The starting design is a 70-residue minibinder modelled against dynein light chain from Papaver nudicaule. It lays its strands and a helix against a helix of the target, while a loop near its N-terminus meets a neighbouring target loop.

Target sequence: MNISATGTTATKATKIRRMPSLEEAMKLATLADDLNVTVRSASMHVAMQQKAFLIARNLLAVDKSNKIVKPTPTQIALAIKKEFDASYGPAWHCIVGKSFGSFVTHSPGGFLYFSIDNLSLLLFKTEVQPVIQ

Starting binder sequence: PSLLRLPIIVQNGSYPDSGGRRRRYGLFVPRPLTDEERREIRRELEALGYRVRFRREPDGWTIIVDARAR

Structure prediction before any mutation:
């Protein structure tokens, strides 16, 4: 419905603002390239993808004077999962490794599969239902 | 209305960087694009200084974007 697309102004305006403009998409593309990130698949807002890339790059930063401070894949996964739970609400899941197969069900807008350097990361959200006492 | 808002997936991993000197990016839209939408996408990206090509995919469209070297 053409008119219905504009009839729910608050909801429609929110959806429109969440989808990227072409300029925003190009900023994400250049950032990913600068960070040596390759996106394999995504259903996620640009700002959330930017956060994931930056967290991953920051965790992988290697100081020459700091020979032993390298996080394990599990530590990387935990850090990203915790930040996403805090920023966007539960329940996020993150898998990190050099090579893995996967198949997951995820919430709309809650899926990002990318690599950074030689490391692959799968980040996805599932819905949480209230616990009934 | 001005600007298209599209469910764009940025894809950078399939574009070589050696020897070319130009940066090439892929934007994937997981749905059909109309002729009008493609014309508007081209206009917007060309206004930002990019060269644009389109590739039809089985489940959407790839927008191939070439950046000028700076």

The target helix presents Leu22, Ala25, Met26, Leu28 and Ala29, a nonpolar surface covered by binder residues including Val10, Tyr25, Leu27, Ile41, Leu45 and Val65. Salt bridges flank this patch, joining binder Arg5 to target Glu24 and binder Arg23 to target Asp33.

All structures and outcomes here come from computational predictions of the interface, not from measurements. Each candidate is compared with its parent, the best design up to that point, and every edit is made in the binder.

## Candidate 1: positions 23 and 65

Is the variant with Arg23 to His and Val65 to Ile worth pursuing? No, it is predicted to bind worse, so the parent stays. On the binder's second strand, Arg23 forms a salt bridge with target Asp33, which the shorter, mostly neutral histidine only grazes. On the fourth strand, Ile65 rests against target Met26 as valine does. The lost charge pair is the likelier cause, though the edits are not tested separately.

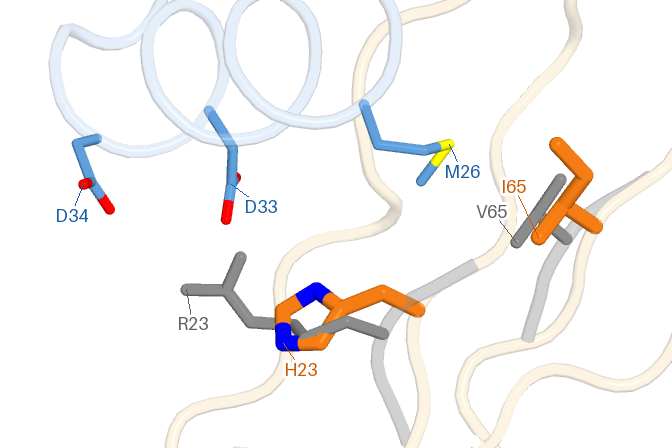
Arg23 to His and Val65 to Ile, with old side chains in gray, new ones in orange and target Met26, Asp33 and Asp34 in blue. Here and below, any dashes link polar atoms that lie close in one sampled model; only those that persist from model to model count as bonds in the text.

## Candidate 2: positions 9 and 48

Is binding lost with Ile9 to Val and Leu48 to Ile? No, predicted binding is about the same, and the parent is retained. Valine keeps the first strand's contact with target Ala42, while isoleucine in the binder's helix gives up leucine's contact with target Glu23. That contact seems to contribute little.

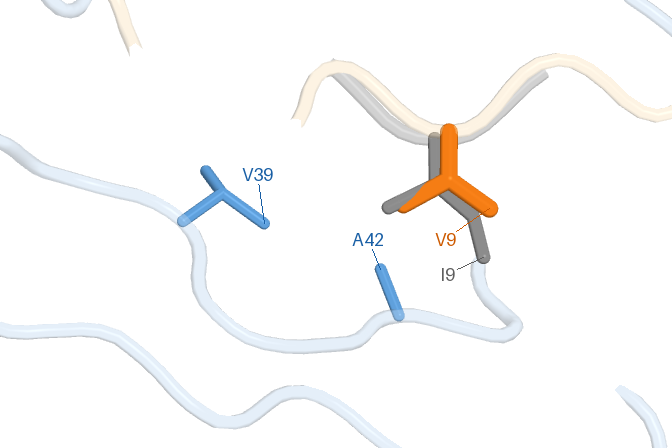
Ile9 to Val beside target Val39 and Ala42.

## Candidate 3: position 44

Is Glu44 to Lys an upgrade over the parent? No, it is a predicted downgrade and is dropped. Glu44, in the binder's helix, leans on target Leu22, whereas the lysine variant cannot be placed reliably on the target. Reversing the charge may disturb an already arginine-rich helix, but the contact with leucine does not explain the result.

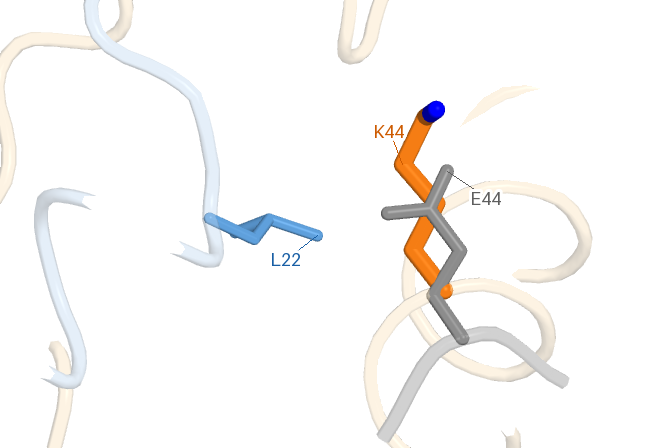
Glu44 to Lys beside target Leu22.

## Candidate 4: positions 3 and 65

Could Leu3 to Asn with Val65 to Met boost affinity? No, the pair likely reduces it in the model, and neither edit is kept. The parent's loop residue Leu3 has no stable target contact, while its Val65 meets target Met26. The variant's binding position is uncertain. A longer side chain at position 65 might crowd target Met26, although the loop edit could also be responsible.

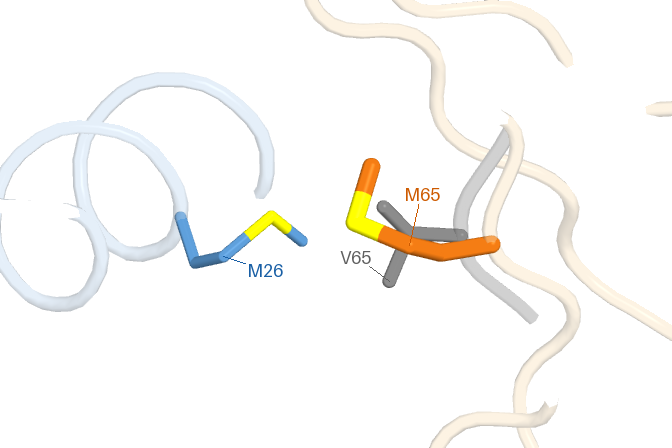
Val65 to Met beside target Met26.

## Candidate 5: positions 10 and 18

Is Val10 to Arg with Ser18 to Pro worth pursuing? Yes, it is predicted to bind better and becomes the parent. On the first strand, Val10 touches target Ala25, Leu28 and Ala29, but Arg10 lies against Arg40 on a target strand. Loop position 18 has no lasting contact before or after.

The binder also shifts. Its Ile9 trades packing for a backbone hydrogen bond with target Ala42, its Gln11 reaches target Ala29, and its Arg5 meets target Pro20, while its Ile8 and Leu27 loosen from target Ala25. Pairing strand with strand may account for the gain, but neither edit can be credited alone.

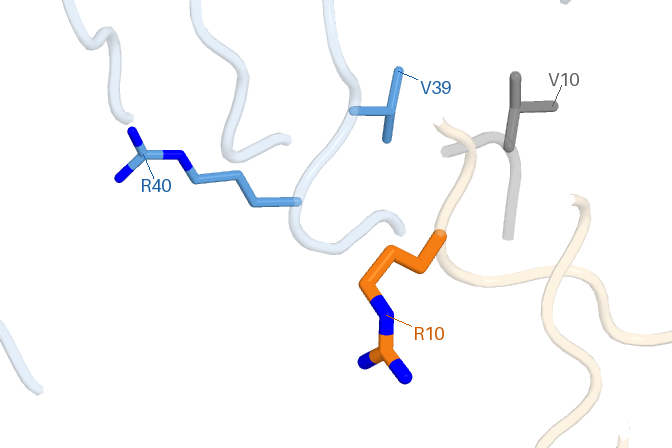
Val10 to Arg near target Val39 and Arg40, with the old binder superimposed on the variant's pose.

## Candidate 6: position 27

Is binding lost with Leu27 to Ala? Yes, predicted binding declines sharply, and leucine stays. This second-strand residue only brushes target Met26 and Ala29, yet shortening it leaves no convincing binding arrangement. Such light contacts hardly explain the loss, so leucine may also be supporting the binder's own fold.

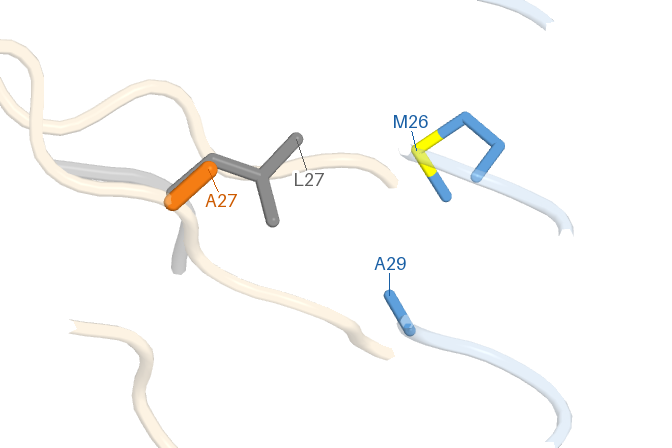
Leu27 to Ala near target Met26 and Ala29, with the variant overlaid on the parent's pose.

## Candidate 7: position 23

Is Arg23 to Val an upgrade over the parent? No, it is a large predicted downgrade and is discarded. In this parent, Arg23 forms salt bridges with both Asp33 and Asp34 of the target. Valine has neither the charge nor the reach to do so, and the modelled complex becomes unreliable. The acidic end of the target helix appears to need a positive partner.

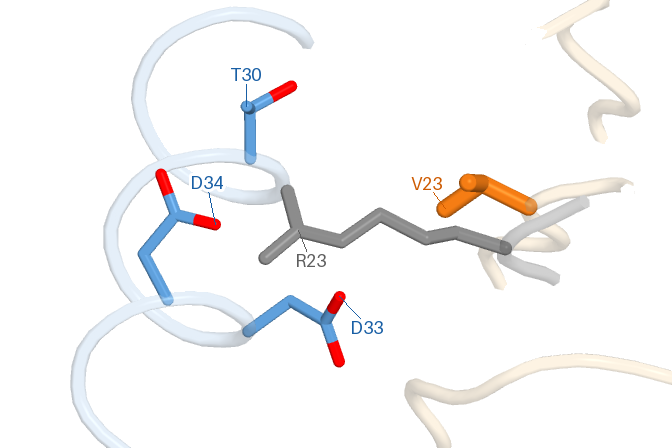
Arg23 to Val beside target Thr30, Asp33 and Asp34.

## Candidate 8: position 25

Could Tyr25 to Gln strengthen binding? No, it is expected to weaken it greatly, and the parent stands. From the second strand, Tyr25 spreads across target Met26, Ala29, Thr30 and Asp33. With glutamine, the binder has no well-defined position. A flexible polar side chain is probably a poor substitute for a broad ring spanning successive turns of a helix.

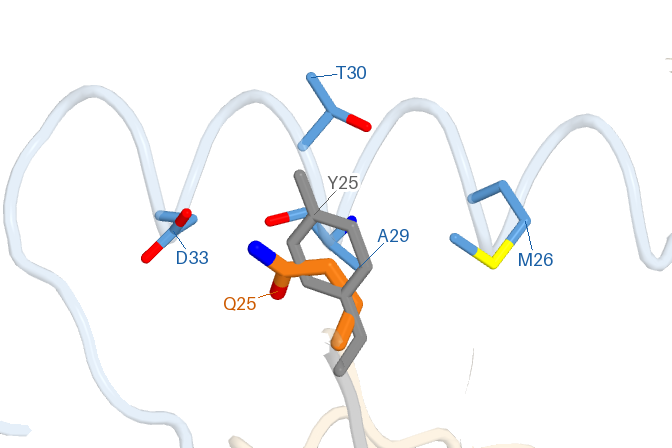
Tyr25 to Gln, overlaid on the parent's pose, near target Met26, Ala29, Thr30 and Asp33.

## Candidate 9: position 11

Is the Gln11 to Met variant worth pursuing? Yes, its computed binding is better, and it becomes the parent. Gln11, on the first strand, touches target Ala29 and Val39 and shares a backbone hydrogen bond with the latter. Methionine keeps all of this and adds target Ala25 and Leu28. Its flexible nonpolar chain likely helps by covering the patch that binder Val10 occupies in the starting design.

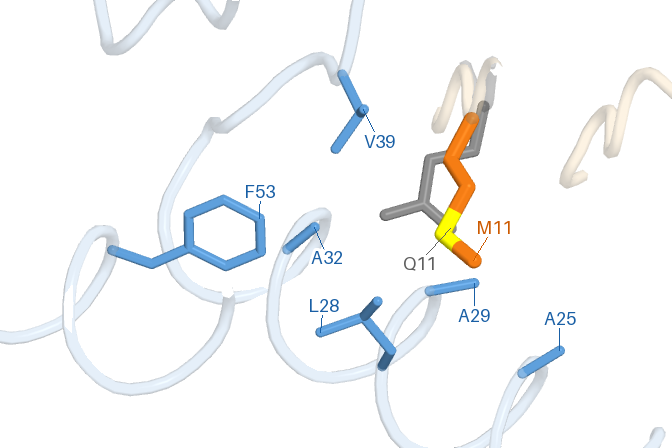
Gln11 to Met among target Ala25, Leu28, Ala29, Ala32, Val39 and Phe53.

## Candidate 10: positions 5 and 10

Is binding lost with Arg5 to Met and Arg10 to Gln? Yes, predicted binding falls steeply, so both arginines stay. The binder's Arg5 lies along target Ile16, Met19, Pro20 and Ser21, hydrogen-bonds to the backbone of that methionine, and pairs with target Glu24. Met5 replaces this network with a contact to target Arg17. Gln10 leaves target Arg40 for a hydrogen bond to target Ser41.

As the binder moves, its Leu27 gains target Ala25, but its Pro7 leaves target Met19, and its Met11 loses target Ala25 and the backbone bond to target Val39. Losing the Arg5 network is a plausible cause, though Gln10 may contribute.

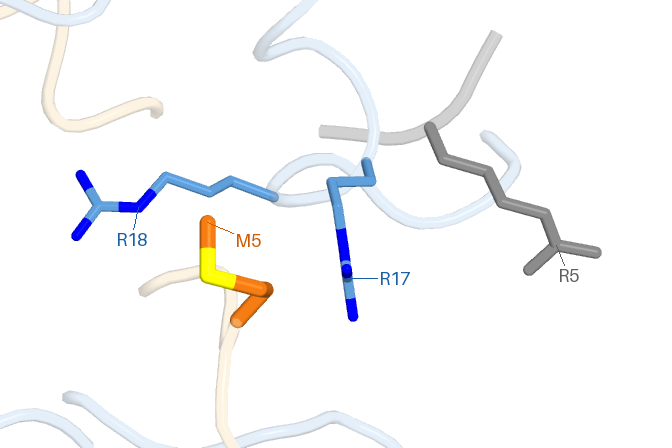
Arg5 to Met near target Arg17 and Arg18, with the old binder superimposed on the variant's pose.

## Candidate 11: positions 11 and 14

Is Met11 to Trp with Ser14 to Asn an upgrade? No, it is a large downgrade in the prediction, and neither first-strand edit is kept. Tryptophan retains target Leu28, Ala29 and Val39 and reaches target Pro20 and Ala42, but lacks methionine's contact with target Ala25 and its backbone bond to target Val39. Position 14 swaps a faint touch on target Asp33 for one on target Thr38.

The binder shifts, separating its Arg5 from target Pro20 and its Arg23 from target Asp34. The bulky ring may be pushing the strand out of place, although it is not tested alone.

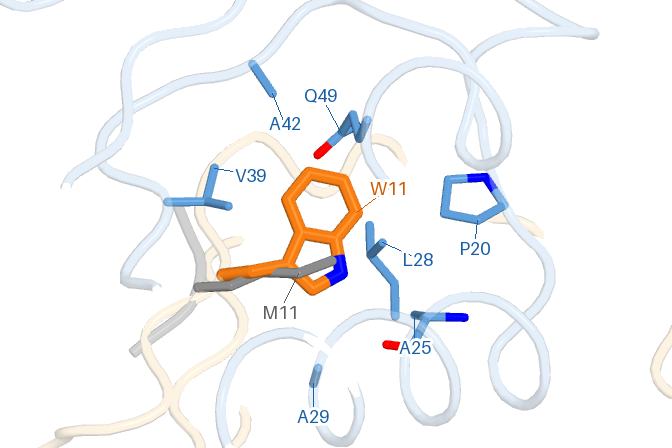
Met11 to Trp among target residues including Pro20, Ala25, Leu28, Ala29, Val39 and Ala42.

## Candidate 12: position 27

Could Leu27 to Glu raise affinity? No, it is predicted to lower it severely and is set aside. Leu27 lightly touches target Ala25, Met26 and Ala29, while the glutamate variant has no dependable placement. Burying a charge among these nonpolar residues is probably costly. Together with the alanine result, this suggests a need for hydrophobic bulk.

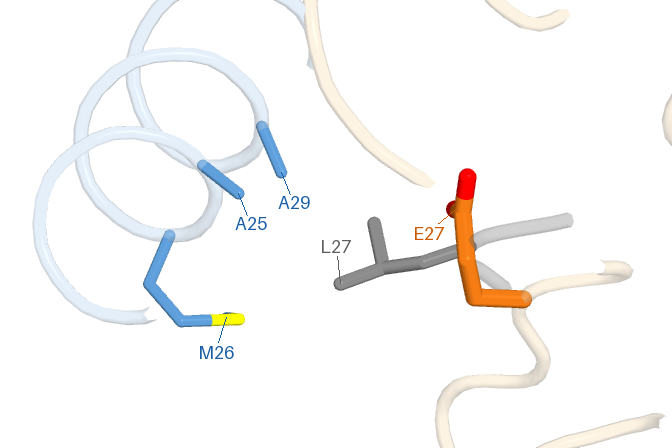
Leu27 to Glu, overlaid on the parent's pose, near target Ala25, Met26 and Ala29.

## Candidate 13: positions 3 and 25

Is Leu3 to Pro with Tyr25 to Phe worth pursuing? Yes, it is predicted to bind better, and both edits carry forward. Phenylalanine covers target Met26, Ala29, Thr30 and Asp33 just as tyrosine does, so the hydroxyl seems dispensable. Pro3 skims target Ser21, where leucine has no consistent contact.

New hydrogen bonds join the backbones of binder Leu6 and target Pro20, and link binder Arg23 to the backbone of target Thr30. Proline may steady the loop, or phenylalanine may seat better; their effects cannot be separated here.

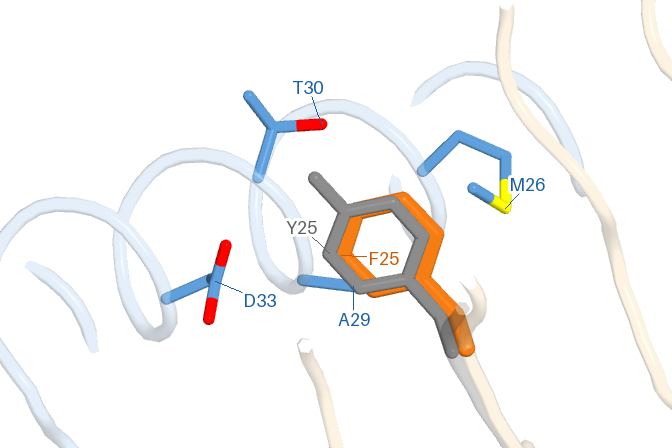
Tyr25 to Phe beside target Met26, Ala29, Thr30 and Asp33.

## Candidate 14: position 13

Is binding lost with Gly13 to Asn? No, it is predicted to hold about level, and the parent remains. Glycine, on the first strand, scarcely reaches target Asp33, whereas asparagine rests against it and forms a hydrogen bond. The new bond may merely replace ones that both side chains would make with water.

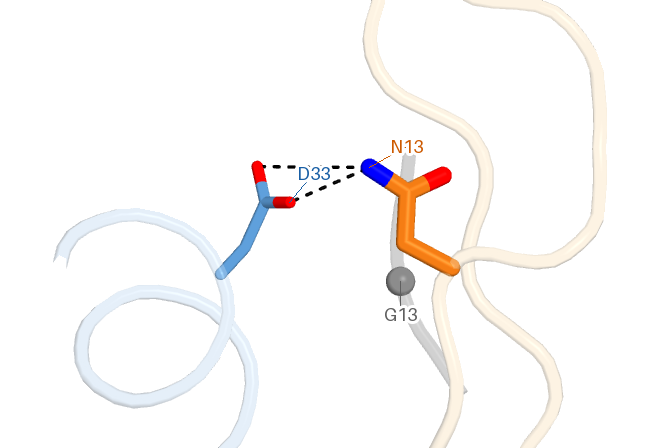
Gly13 to Asn beside target Asp33.

## Candidate 15: position 25

Is Phe25 to Gln an upgrade over the parent? No, it is a computed downgrade, so phenylalanine stays. The ring's packing against target Met26, Ala29, Thr30 and Asp33 dwindles to glancing contacts that miss the threonine, and binder Arg23 loses its hydrogen bond to target Thr30. Glutamine now trails both aromatic residues, which suggests that the ring itself matters.

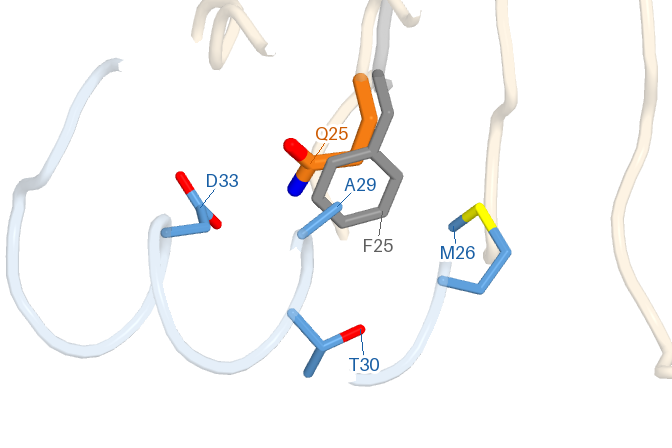
Phe25 to Gln beside target Met26, Ala29, Thr30 and Asp33.

## Candidate 16: positions 10 and 45

Could Arg10 to Gln with Leu45 to Phe boost binding? No, modelled binding is much weaker, and both edits are dropped. In the parent, Arg10 lies against target Arg40, and the helix residue Leu45 fits against target Leu22 and Met26. The variant yields no trustworthy arrangement. Phenylalanine may be too large here, but Gln10 also appears in Candidate 10, another large loss, so either edit could be at fault.

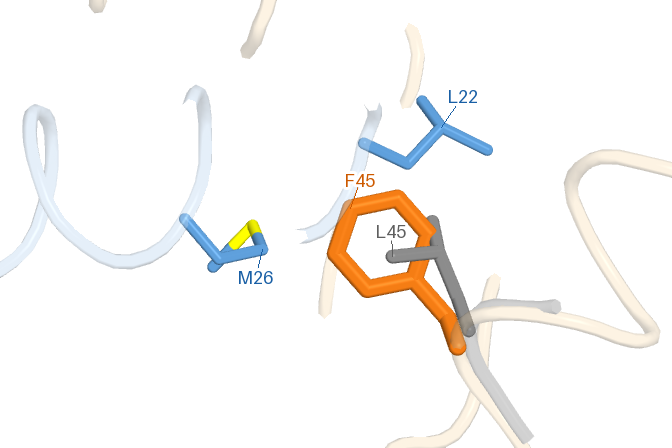
Leu45 to Phe, overlaid on the parent's pose, near target Leu22 and Met26.

## Candidate 17: positions 2 and 16

Is Ser2 to Pro with Pro16 to Ile worth pursuing? Yes, it is predicted to bind better and replaces the parent. Both positions lie in binder loops, and neither holds a stable target contact before or after. The contacts do not explain the gain, though altered loop flexibility is a possibility.

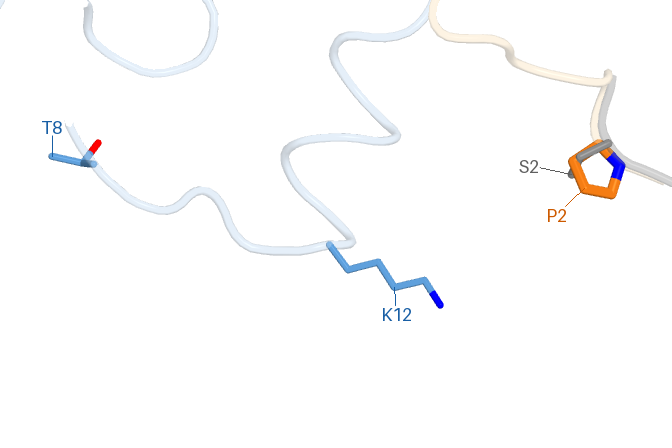
Ser2 to Pro, shown with target Thr8 and Lys12.

## What this target wants from a binder

Candidate 17 is the best design overall, with a confidently modelled interface and far better predicted binding than the start. It carries Ser2 to Pro, Leu3 to Pro, Val10 to Arg, Gln11 to Met, Pro16 to Ile, Ser18 to Pro and Tyr25 to Phe.

Final binder sequence: PPPLRLPIIRMNGSYIDPGGRRRRFGLFVPRPLTDEERREIRRELEALGYRVRFRREPDGWTIIVDARAR

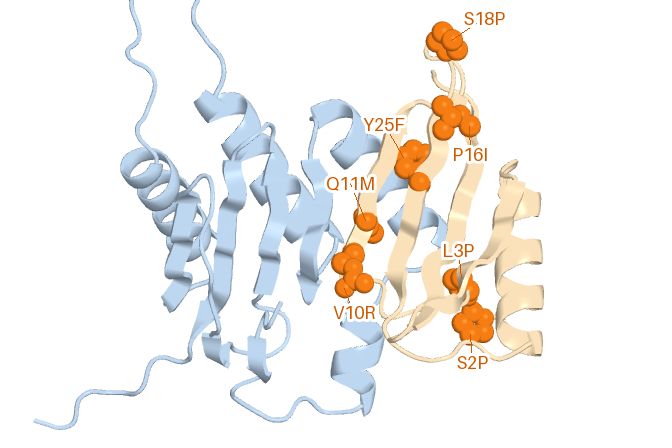
The whole final complex, with the target in pale blue, the binder in pale orange and side chains that differ from the start as orange spheres.

The predictions favor a nonpolar cover for the target helix: an aromatic ring at binder position 25, a flexible methionine at 11 and a supporting leucine at 27. Binder Ile41, Leu45, Tyr50 and Val65 complete the packing around target Leu22 and Met26. At the edges, the models favor long, positive side chains, with binder Arg5 engaging the target's loop and Glu24, and binder Arg23 meeting target Asp33 and Asp34. The preferred arrangement also sets binder Arg10 against target Arg40 and bonds the backbones of binder residues 6, 9 and 11 to target Pro20, Ala42 and Val39, respectively.

The predictions argue against removing the charge at binder position 23, replacing the ring at 25 with glutamine, shrinking or charging 27, and placing lysine at 44. With less certainty, because these edits come in pairs, they also discourage replacing the arginines at 5 and 10 or adding bulk beyond the binder's Met11, Leu45 and Val65.